Point mutations in a minibinder against a cupin domain protein

The target is a cupin type-2 domain-containing protein from Actinomycetes: MSKHTVQESVVSLGLNEELPIVEGSTTSRTLLDNPLLRVVMFTFDTGQLLTTHSSPRAVVVTILEGQMEFVLDGEPHLMDAGDVLYMAPDAPHALTAKSPCRMQLVMVDPQQ

The starting binder has 74 residues: QSLLGFVYNQLQAIKKRNPDVEVSLDPKPGDPKAYVTLPSGEERVLPLNKYSDDSAKSIPGIFEIEDKLEELLN

Backbone model:
Amino acid sequence: MSKHTVQESVVSLGLNEELPIVEGSTTSRTLLDNPLLRVVMFTFDTGQLLTTHSSPRAVVVTILEGQMEFVLDGEPHLMDAGDVLYMAPDAPHALTAKSPCRMQLVMVDPQQ
Amino acid sequence: QSLLGFVYNQLQAIKKRNPDVEVSLDPKPGDPKAYVTLPSGEERVLPLNKYSDDSAKSIPGIFEIEDKLEELLN
């Protein structure tokens, strides 16, 4: 269920301070969720991982801090801060943080 | 990370954002539960028994748990 309307602008400031990378942990925070898209910030300490899975949404992934190994469609990609990846709907993926990481997702439902 | 570790951390983040709320995690095998106690004294519960460690290792699983925990505040 969407928490915002499409007409509602949202500004999130101070996220590096508010959402610190937590030792030994993965964290997530939804920053925006409206009928068009969901924006999420993840943090990962070194070695944290997500196992192979898929999602029905189209996703743009941006690495904001650190180094992430992202396996997409079975192919590994080593991503550094500033790197961007697009996941097509239902594409299998997995990831492993090679350092403390901050990762932003923009997720779009293709069935608008 | 484990399911319970993820939920614990999410509950701590909720407490940080809502200092007048109390949070706790009951790790009972087979029947783990997350609790949020509102300032009114009302206790809200999210049963965790339908989730597994794999739920905390995928984007859809993480979002489901995040959303359900946040719903306890409403």
């Amino acid at each position: 269920m969407s928490k915002h309307t499409v007409q509602e602008s949202v500004v999130s400031l101070g996220l590096n301070e508010e959402l610190p990378i937590v030792e030994g942990s993965t964290t997530s925070r939804t920053l925006l969720d409206n009928p068009l898209l969901r924006v999420v910030m993840f943090t990962f300490d070194t070695g944290q991982l997500l196992t192979t899975h898929s999602s029905p949404r189209a996703v743009v992934v941006t690495i904001l801090e650190g180094q992430m190994e992202f396996v997409l469609d079975g192919e590994p990609h080593l991503m550094d801060a500033g790197d961007v990846l697009y996941m097509a709907p239902d594409a299998p993926h997995a990831l492993t943080a090679k350092s403390p990481c901050r990762m932003q997702l923009v997720m779009v439902d293709p069935q608008q | 990370q484990s399911l319970l570790g993820f939920v614990y951390n999410q509950l701590q983040a909720i407490k940080k954002r809502n200092p007048d709320v109390e949070v706790s995690l009951d790790p009972k095998p087979g029947d783990p539960k997350a609790y949020v106690t509102l300032p009114s004294g009302e206790e809200r519960v999210l049963p965790l028994n339908k989730y597994s460690d794999d739920s905390a290792k995928s984007i859809p699983g993480i979002f489901e748990i995040e959303d359900k925990l946040e719903e306890l505040l409403n």

The site is a surface of target strands and neighboring loops. The binder's third helix lays Ile59, Ile62 and Phe63 across a hydrophobic patch formed by target Val40, Phe42, Leu50, Leu105 and Met107, while its Glu66 and Asp67 pair with target Arg38. The first helix runs beside target Ser25 to Arg29. All structures and effects described here are computed predictions, and none has been tested in the laboratory. Each round makes one mutation in the parent sequence, meaning the best binder so far.

Round 1 changes serine 58 to leucine. Taken alone, this variant is predicted to bind less tightly than the parent sequence. Ser58 sits in the loop before the third helix, against target His53. With leucine the binder has no reliable placement, so crowding by the larger side chain is only a possible reason.

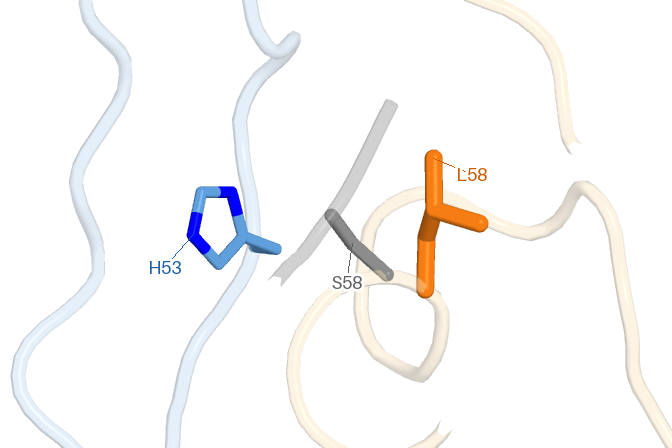
Serine 58 to leucine beside target His53, with the old side chain gray, the new one orange and the target residue blue. Dashes in these pictures mark polar contacts in a single prediction; some don't hold up in repeat predictions, and the text doesn't count them.

Round 2 changes isoleucine 59 to histidine. The modelled interface is less stable. Ile59 nestles against target Leu50, His53 and Leu105, and its backbone hydrogen-bonds to His53. The variant's contacts are uncertain, but a polar ring plausibly suits this greasy spot poorly.

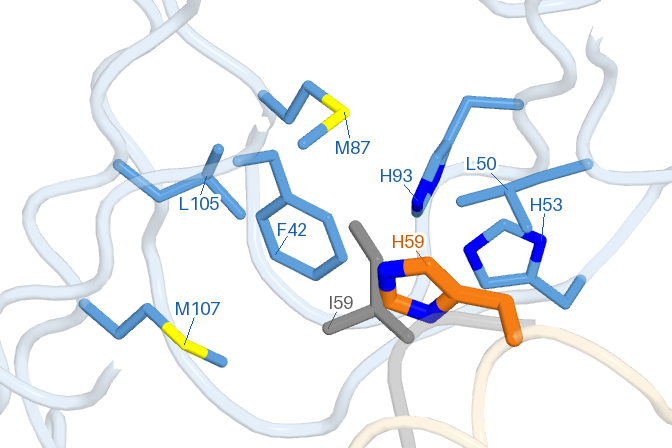
Isoleucine 59 to histidine, with target Leu50, His53 and Leu105.

Round 3 changes glutamine 10 to arginine. This binder is expected to engage the target less strongly than the parent sequence. From the first helix, Gln10 hydrogen-bonds to the backbone of target Ser28. The longer, charged arginine may fit badly there, though no trustworthy structure shows this.

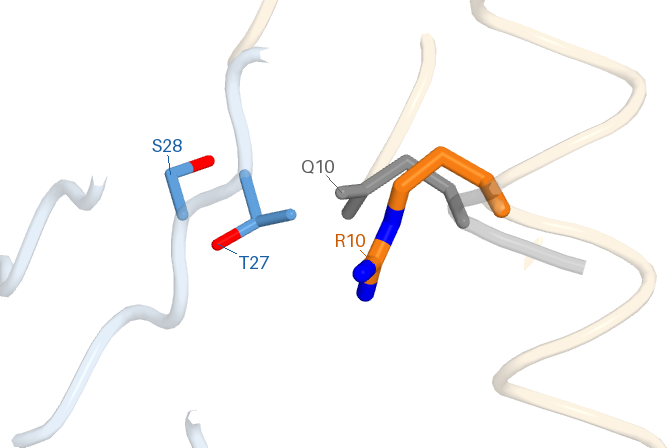
Glutamine 10 to arginine, with target Thr27 and Ser28.

Round 4 changes glutamine 10 to tyrosine, a mutation computed to be affinity-neutral. Tyrosine only grazes target Ser28, giving up the hydrogen bond, and binder Glu66 loses its contact with target Arg29 and its bonds to Thr30. The contacts do not explain why these losses are tolerated.

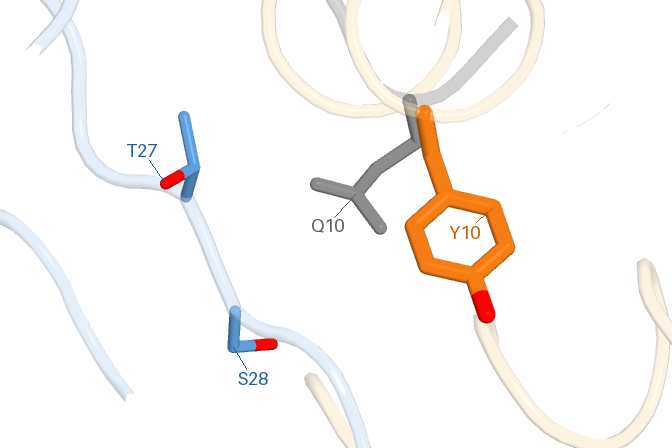
Glutamine 10 to tyrosine, with target Thr27 and Ser28.

Round 5 changes glutamate 66 to histidine. By prediction, this variant binds less tightly than the parent sequence. Glu66 hydrogen-bonds to target Ser28 and Thr30, including the Thr30 backbone, leans on Arg29 and forms a salt bridge with Arg38. The new complex is poorly defined, but a mostly neutral ring is unlikely to replace the carboxylate in this network.

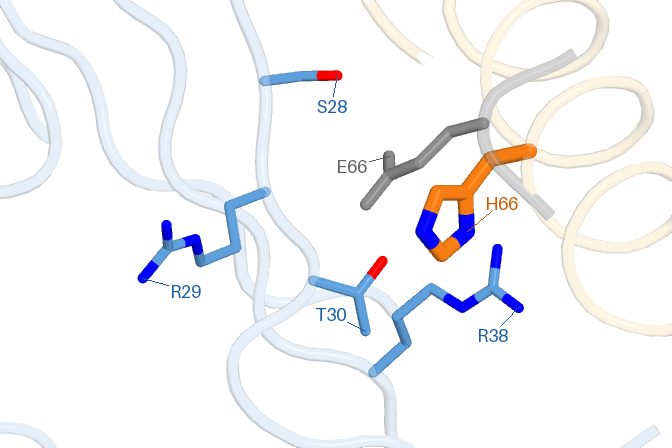
Glutamate 66 to histidine, with target Ser28, Arg29, Thr30 and Arg38.

Round 6 changes glutamate 70 to arginine. The predicted interface is about as stable as before, so the parent sequence stays. Glu70, farther along the third helix, has no lasting target contact. Arginine brings a positive charge near target Arg38 at no evident cost, perhaps because a peripheral side chain can move aside.

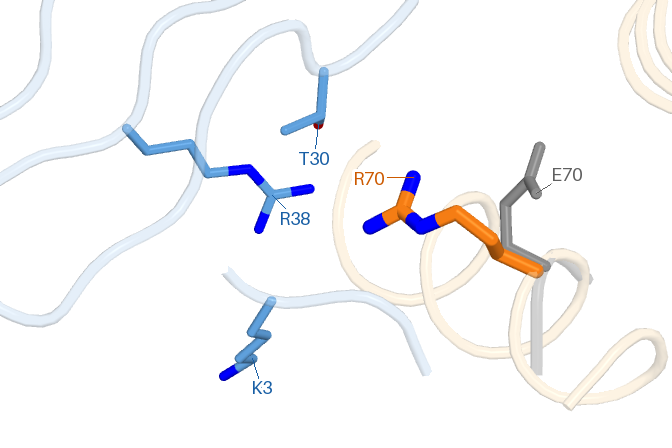
Glutamate 70 to arginine, with target Lys3, Thr30 and Arg38.

Round 7 changes phenylalanine 6 to asparagine. The modelled binder engages the target less strongly. Phe6, in the first helix, only brushes target Thr26 and Ser28, and the variant cannot be placed with confidence. Such light contact hardly explains the loss; the ring may support the binder's own fold, and asparagine is also a poor helix former.

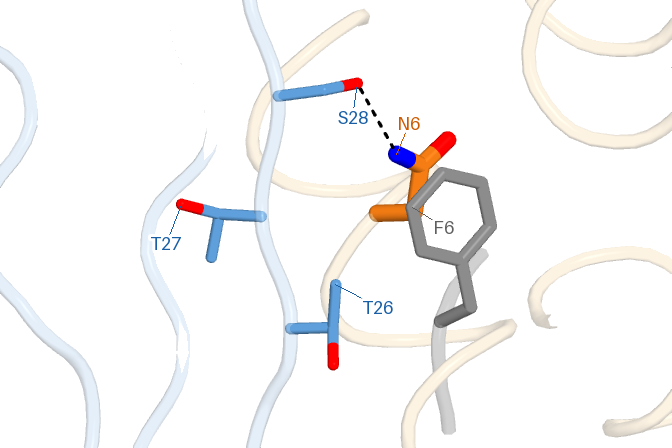
Phenylalanine 6 to asparagine, with target Thr26, Thr27 and Ser28.

Round 8 changes isoleucine 59 to valine, which is predicted to be affinity-neutral and is not kept. Valine is one carbon smaller but still branched and hydrophobic. That may suffice against target Leu50, His53 and Leu105, although its contacts remain uncertain.

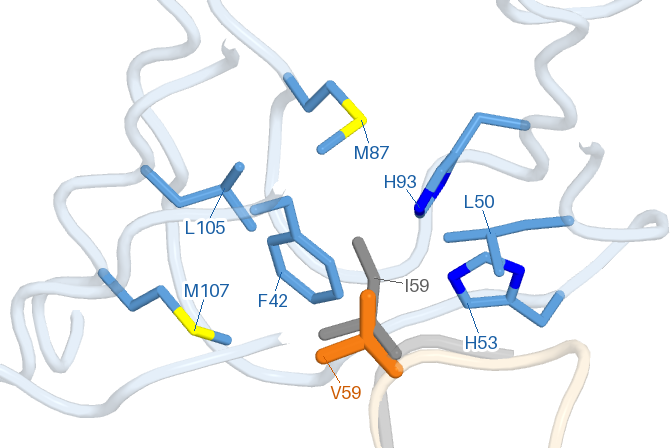
Isoleucine 59 to valine, with target Leu50, His53 and Leu105.

Round 9 changes glutamate 66 to isoleucine. On its own, this mutation is expected to loosen binding. No dependable arrangement emerges, but an isoleucine side chain can neither hydrogen-bond to target Ser28 and Thr30 nor pair with Arg38, which probably accounts for the loss.

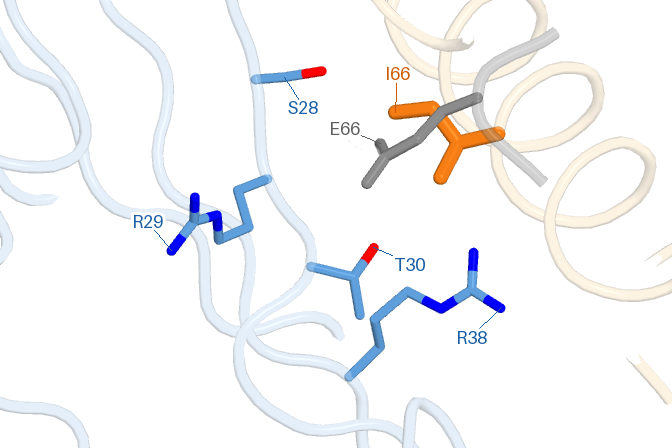
Glutamate 66 to isoleucine, with target Ser28, Arg29, Thr30 and Arg38.

Round 10 changes isoleucine 62 to proline. The computed interface is less stable, and its geometry is unclear. Ile62 rests on target Phe42. Proline offers less hydrophobic reach and lacks a backbone amide hydrogen, so it may both weaken that contact and distort the third helix.

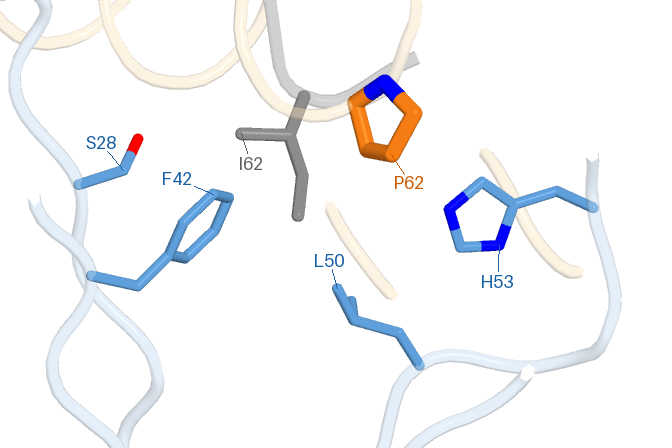
Isoleucine 62 to proline, with target Phe42 and Leu50.

Round 11 changes isoleucine 62 to leucine. This variant is predicted to engage the target more strongly, and it becomes the parent sequence. Leu62 keeps the contact with target Phe42 and also reaches Leu50, while binder Phe6 settles against target Thr27. Leucine is the same size as isoleucine but branches farther from the backbone, which seems to fit this patch better.

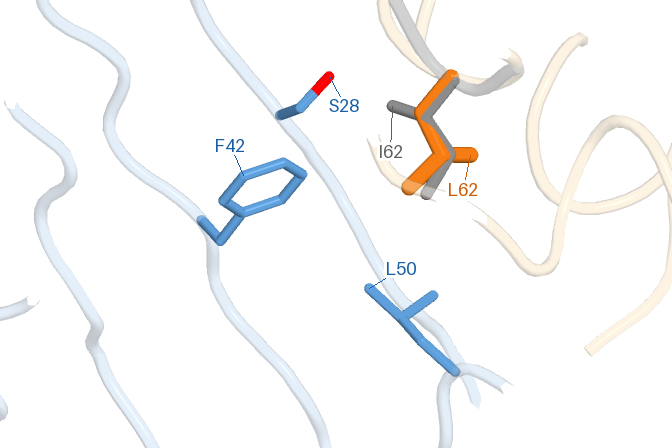
Isoleucine 62 to leucine, with target Phe42 and Leu50.

Round 12 changes isoleucine 59 to serine, a mutation computed to reduce affinity greatly. In the parent sequence, Ile59 now touches target Met107 as well as Leu50, His53 and Leu105. The variant has no clear binding mode, but a small polar serine would presumably leave this hydrophobic space unfilled.

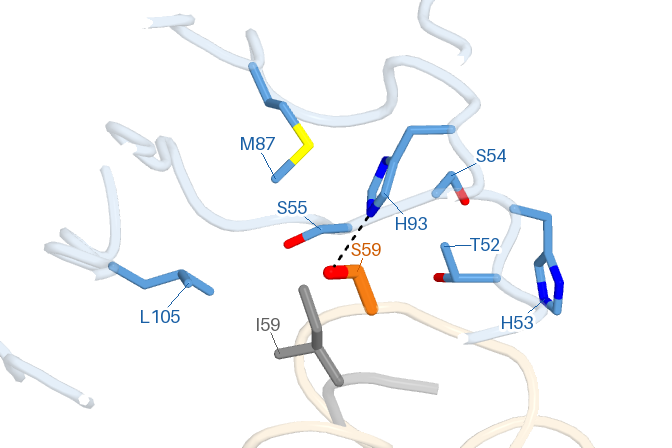
Isoleucine 59 to serine, with target His53, Met87, His93 and Leu105.

Round 13 changes isoleucine 59 to leucine. Taken alone, it is predicted to bind about as tightly as the parent sequence, so isoleucine stays. Leucine preserves the contacts with target Leu50, His53 and Leu105 and the backbone hydrogen bond, trading Met107 for Phe42, while binder Pro60 meets target Ser55. Aliphatic character appears to matter more here than exact shape.

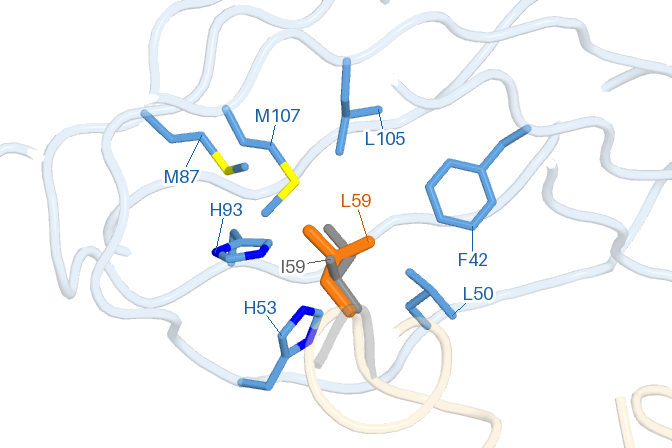
Isoleucine 59 to leucine, with target Phe42, Leu50, His53, Leu105 and Met107.

Round 14 changes leucine 62 to tyrosine. The modelled interface is far less stable. Leucine's fit against target Phe42 and Leu50 gives way to an ill-defined complex, suggesting that the space cannot take a large ring with a polar tip.

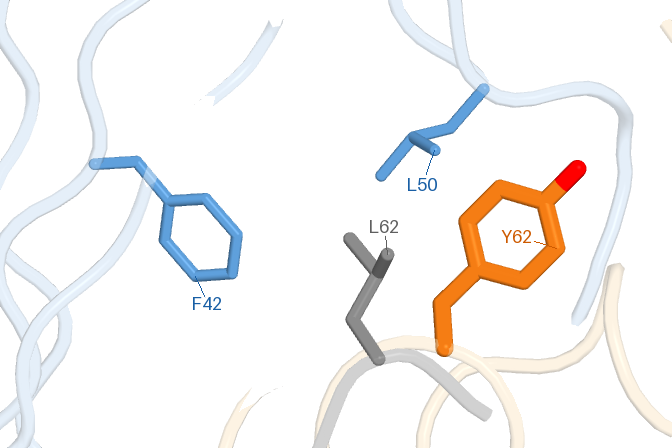
Leucine 62 to tyrosine, with target Phe42 and Leu50.

Round 15 changes alanine 13 to leucine. The binder is expected to engage the target more strongly, and Leu13 joins Leu62 in the parent sequence. Alanine makes no persistent contact, whereas leucine extends from the first helix to target Leu19 and Thr27. Binder Lys16 also comes to rest on target Glu18. The gain probably reflects newly buried nonpolar surface.

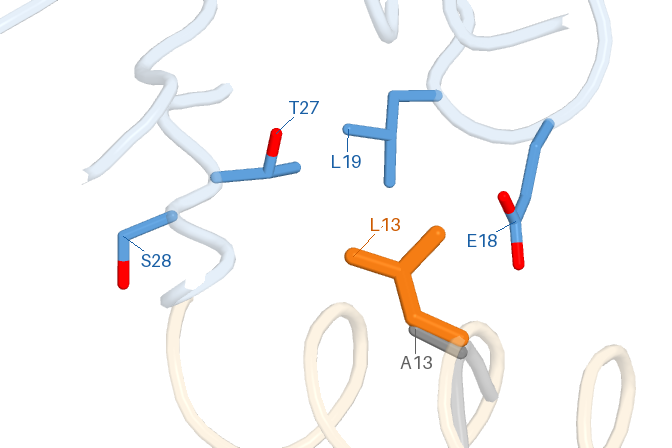
Alanine 13 to leucine, with target Glu18, Leu19 and Thr27.

Round 16 changes asparagine 74 to glutamine, which is modelled as affinity-neutral and is set aside. This is the binder's C-terminal residue, and neither amide holds a contact with the target.

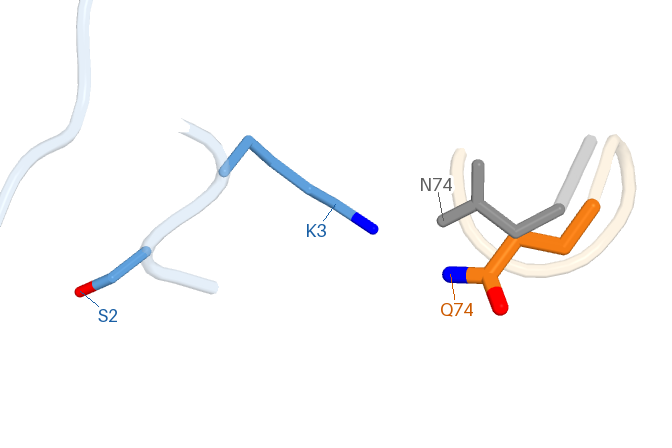
Asparagine 74 to glutamine, with target Ser2 and Lys3.

Round 17 changes glutamate 66 to glutamine. This variant is predicted to bind less tightly than the parent sequence. Glutamine still hydrogen-bonds to target Ser28 and Thr30 and lies against Arg29, but loses the bond to the Thr30 backbone and the salt bridge with Arg38. Added packing against Ser28 and a new bond from binder Gln1 to target Thr26 do not compensate. Since the shape hardly changes, the charged carboxylate itself likely matters.

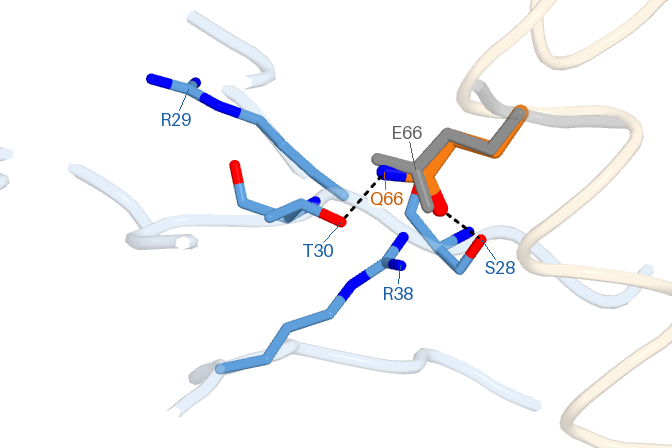
Glutamate 66 to glutamine, with target Ser28, Arg29, Thr30 and Arg38.

Round 18 changes glutamate 70 to threonine. The computed interface is about as stable as before, and glutamate stays. Neither residue contacts the target consistently. Elsewhere, binder Lys16 gains a hydrogen bond and Arg17 a salt bridge with target Glu18, while binder Gln1 loses its bond to the backbone of target Thr26, with no clear net effect.

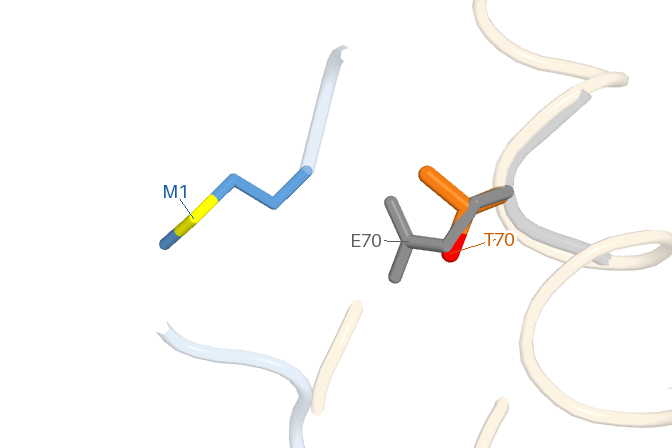
Glutamate 70 to threonine, with target Met1.

Round 19 changes phenylalanine 63 to leucine. The variant is predicted to engage the target far more strongly than the parent sequence, and the mutation is kept. Leucine touches the same target residues as the ring it replaces: Arg38, Val40, Phe42 and Met107. Binder Lys16 gains a bond to the backbone of target Glu18, but that also appears in round 18 without benefit. The contacts therefore leave the large gain unexplained; a smaller, more flexible side chain may let the helix seat better.

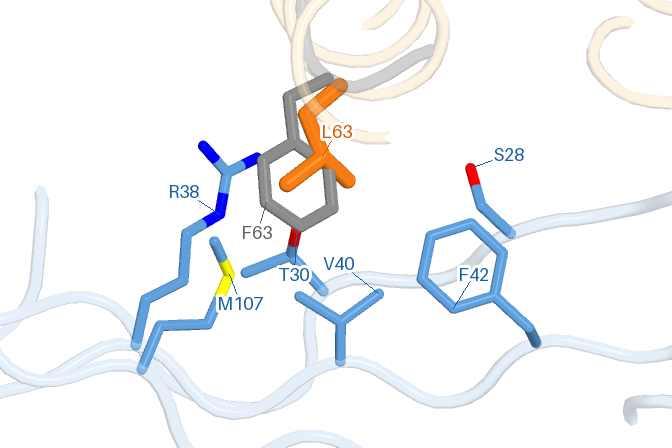
Phenylalanine 63 to leucine, with target Arg38, Val40, Phe42 and Met107.

The best design overall carries leucine at positions 13, 62 and 63 and is predicted to bind far better than the starting binder: QSLLGFVYNQLQLIKKRNPDVEVSLDPKPGDPKAYVTLPSGEERVLPLNKYSDDSAKSIPGLLEIEDKLEELLN

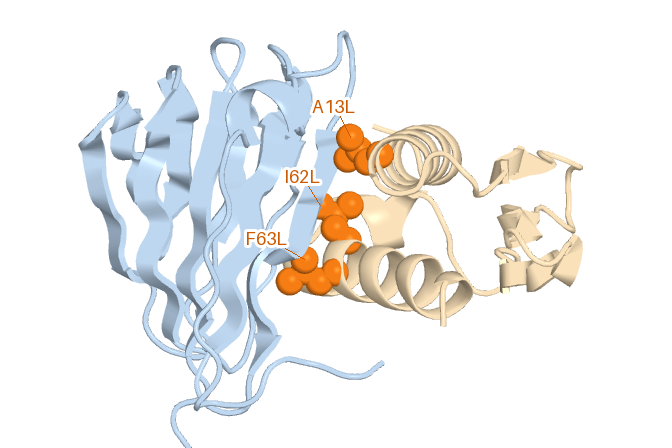
The whole final complex, with the target pale blue, the binder pale orange and the mutated side chains Leu13, Leu62 and Leu63 as orange spheres.

Against this target, the predictions favor medium-sized aliphatic side chains where the third helix covers the patch around target Phe42. Binder position 59 accepts isoleucine, leucine or valine, while 62 and 63 do best with leucine among the residues tried. Beside the patch, they favor glutamate at 66, hydrogen-bonded to target Ser28 and Thr30. Its salt bridge to target Arg38 is absent from the final model, where binder Asp67 pairs with target Arg38 and Lys3. On the first helix, they favor leucine at 13 to reach target Leu19 and Thr27, phenylalanine at 6, and glutamine or tyrosine at 10. Binder positions 70 and 74 seem indifferent to the mutations tried.

The predictions argue against polar residues at binder position 59, proline or tyrosine at 62, and removing the carboxylate at 66, as well as leucine at 58, arginine at 10 and asparagine at 6.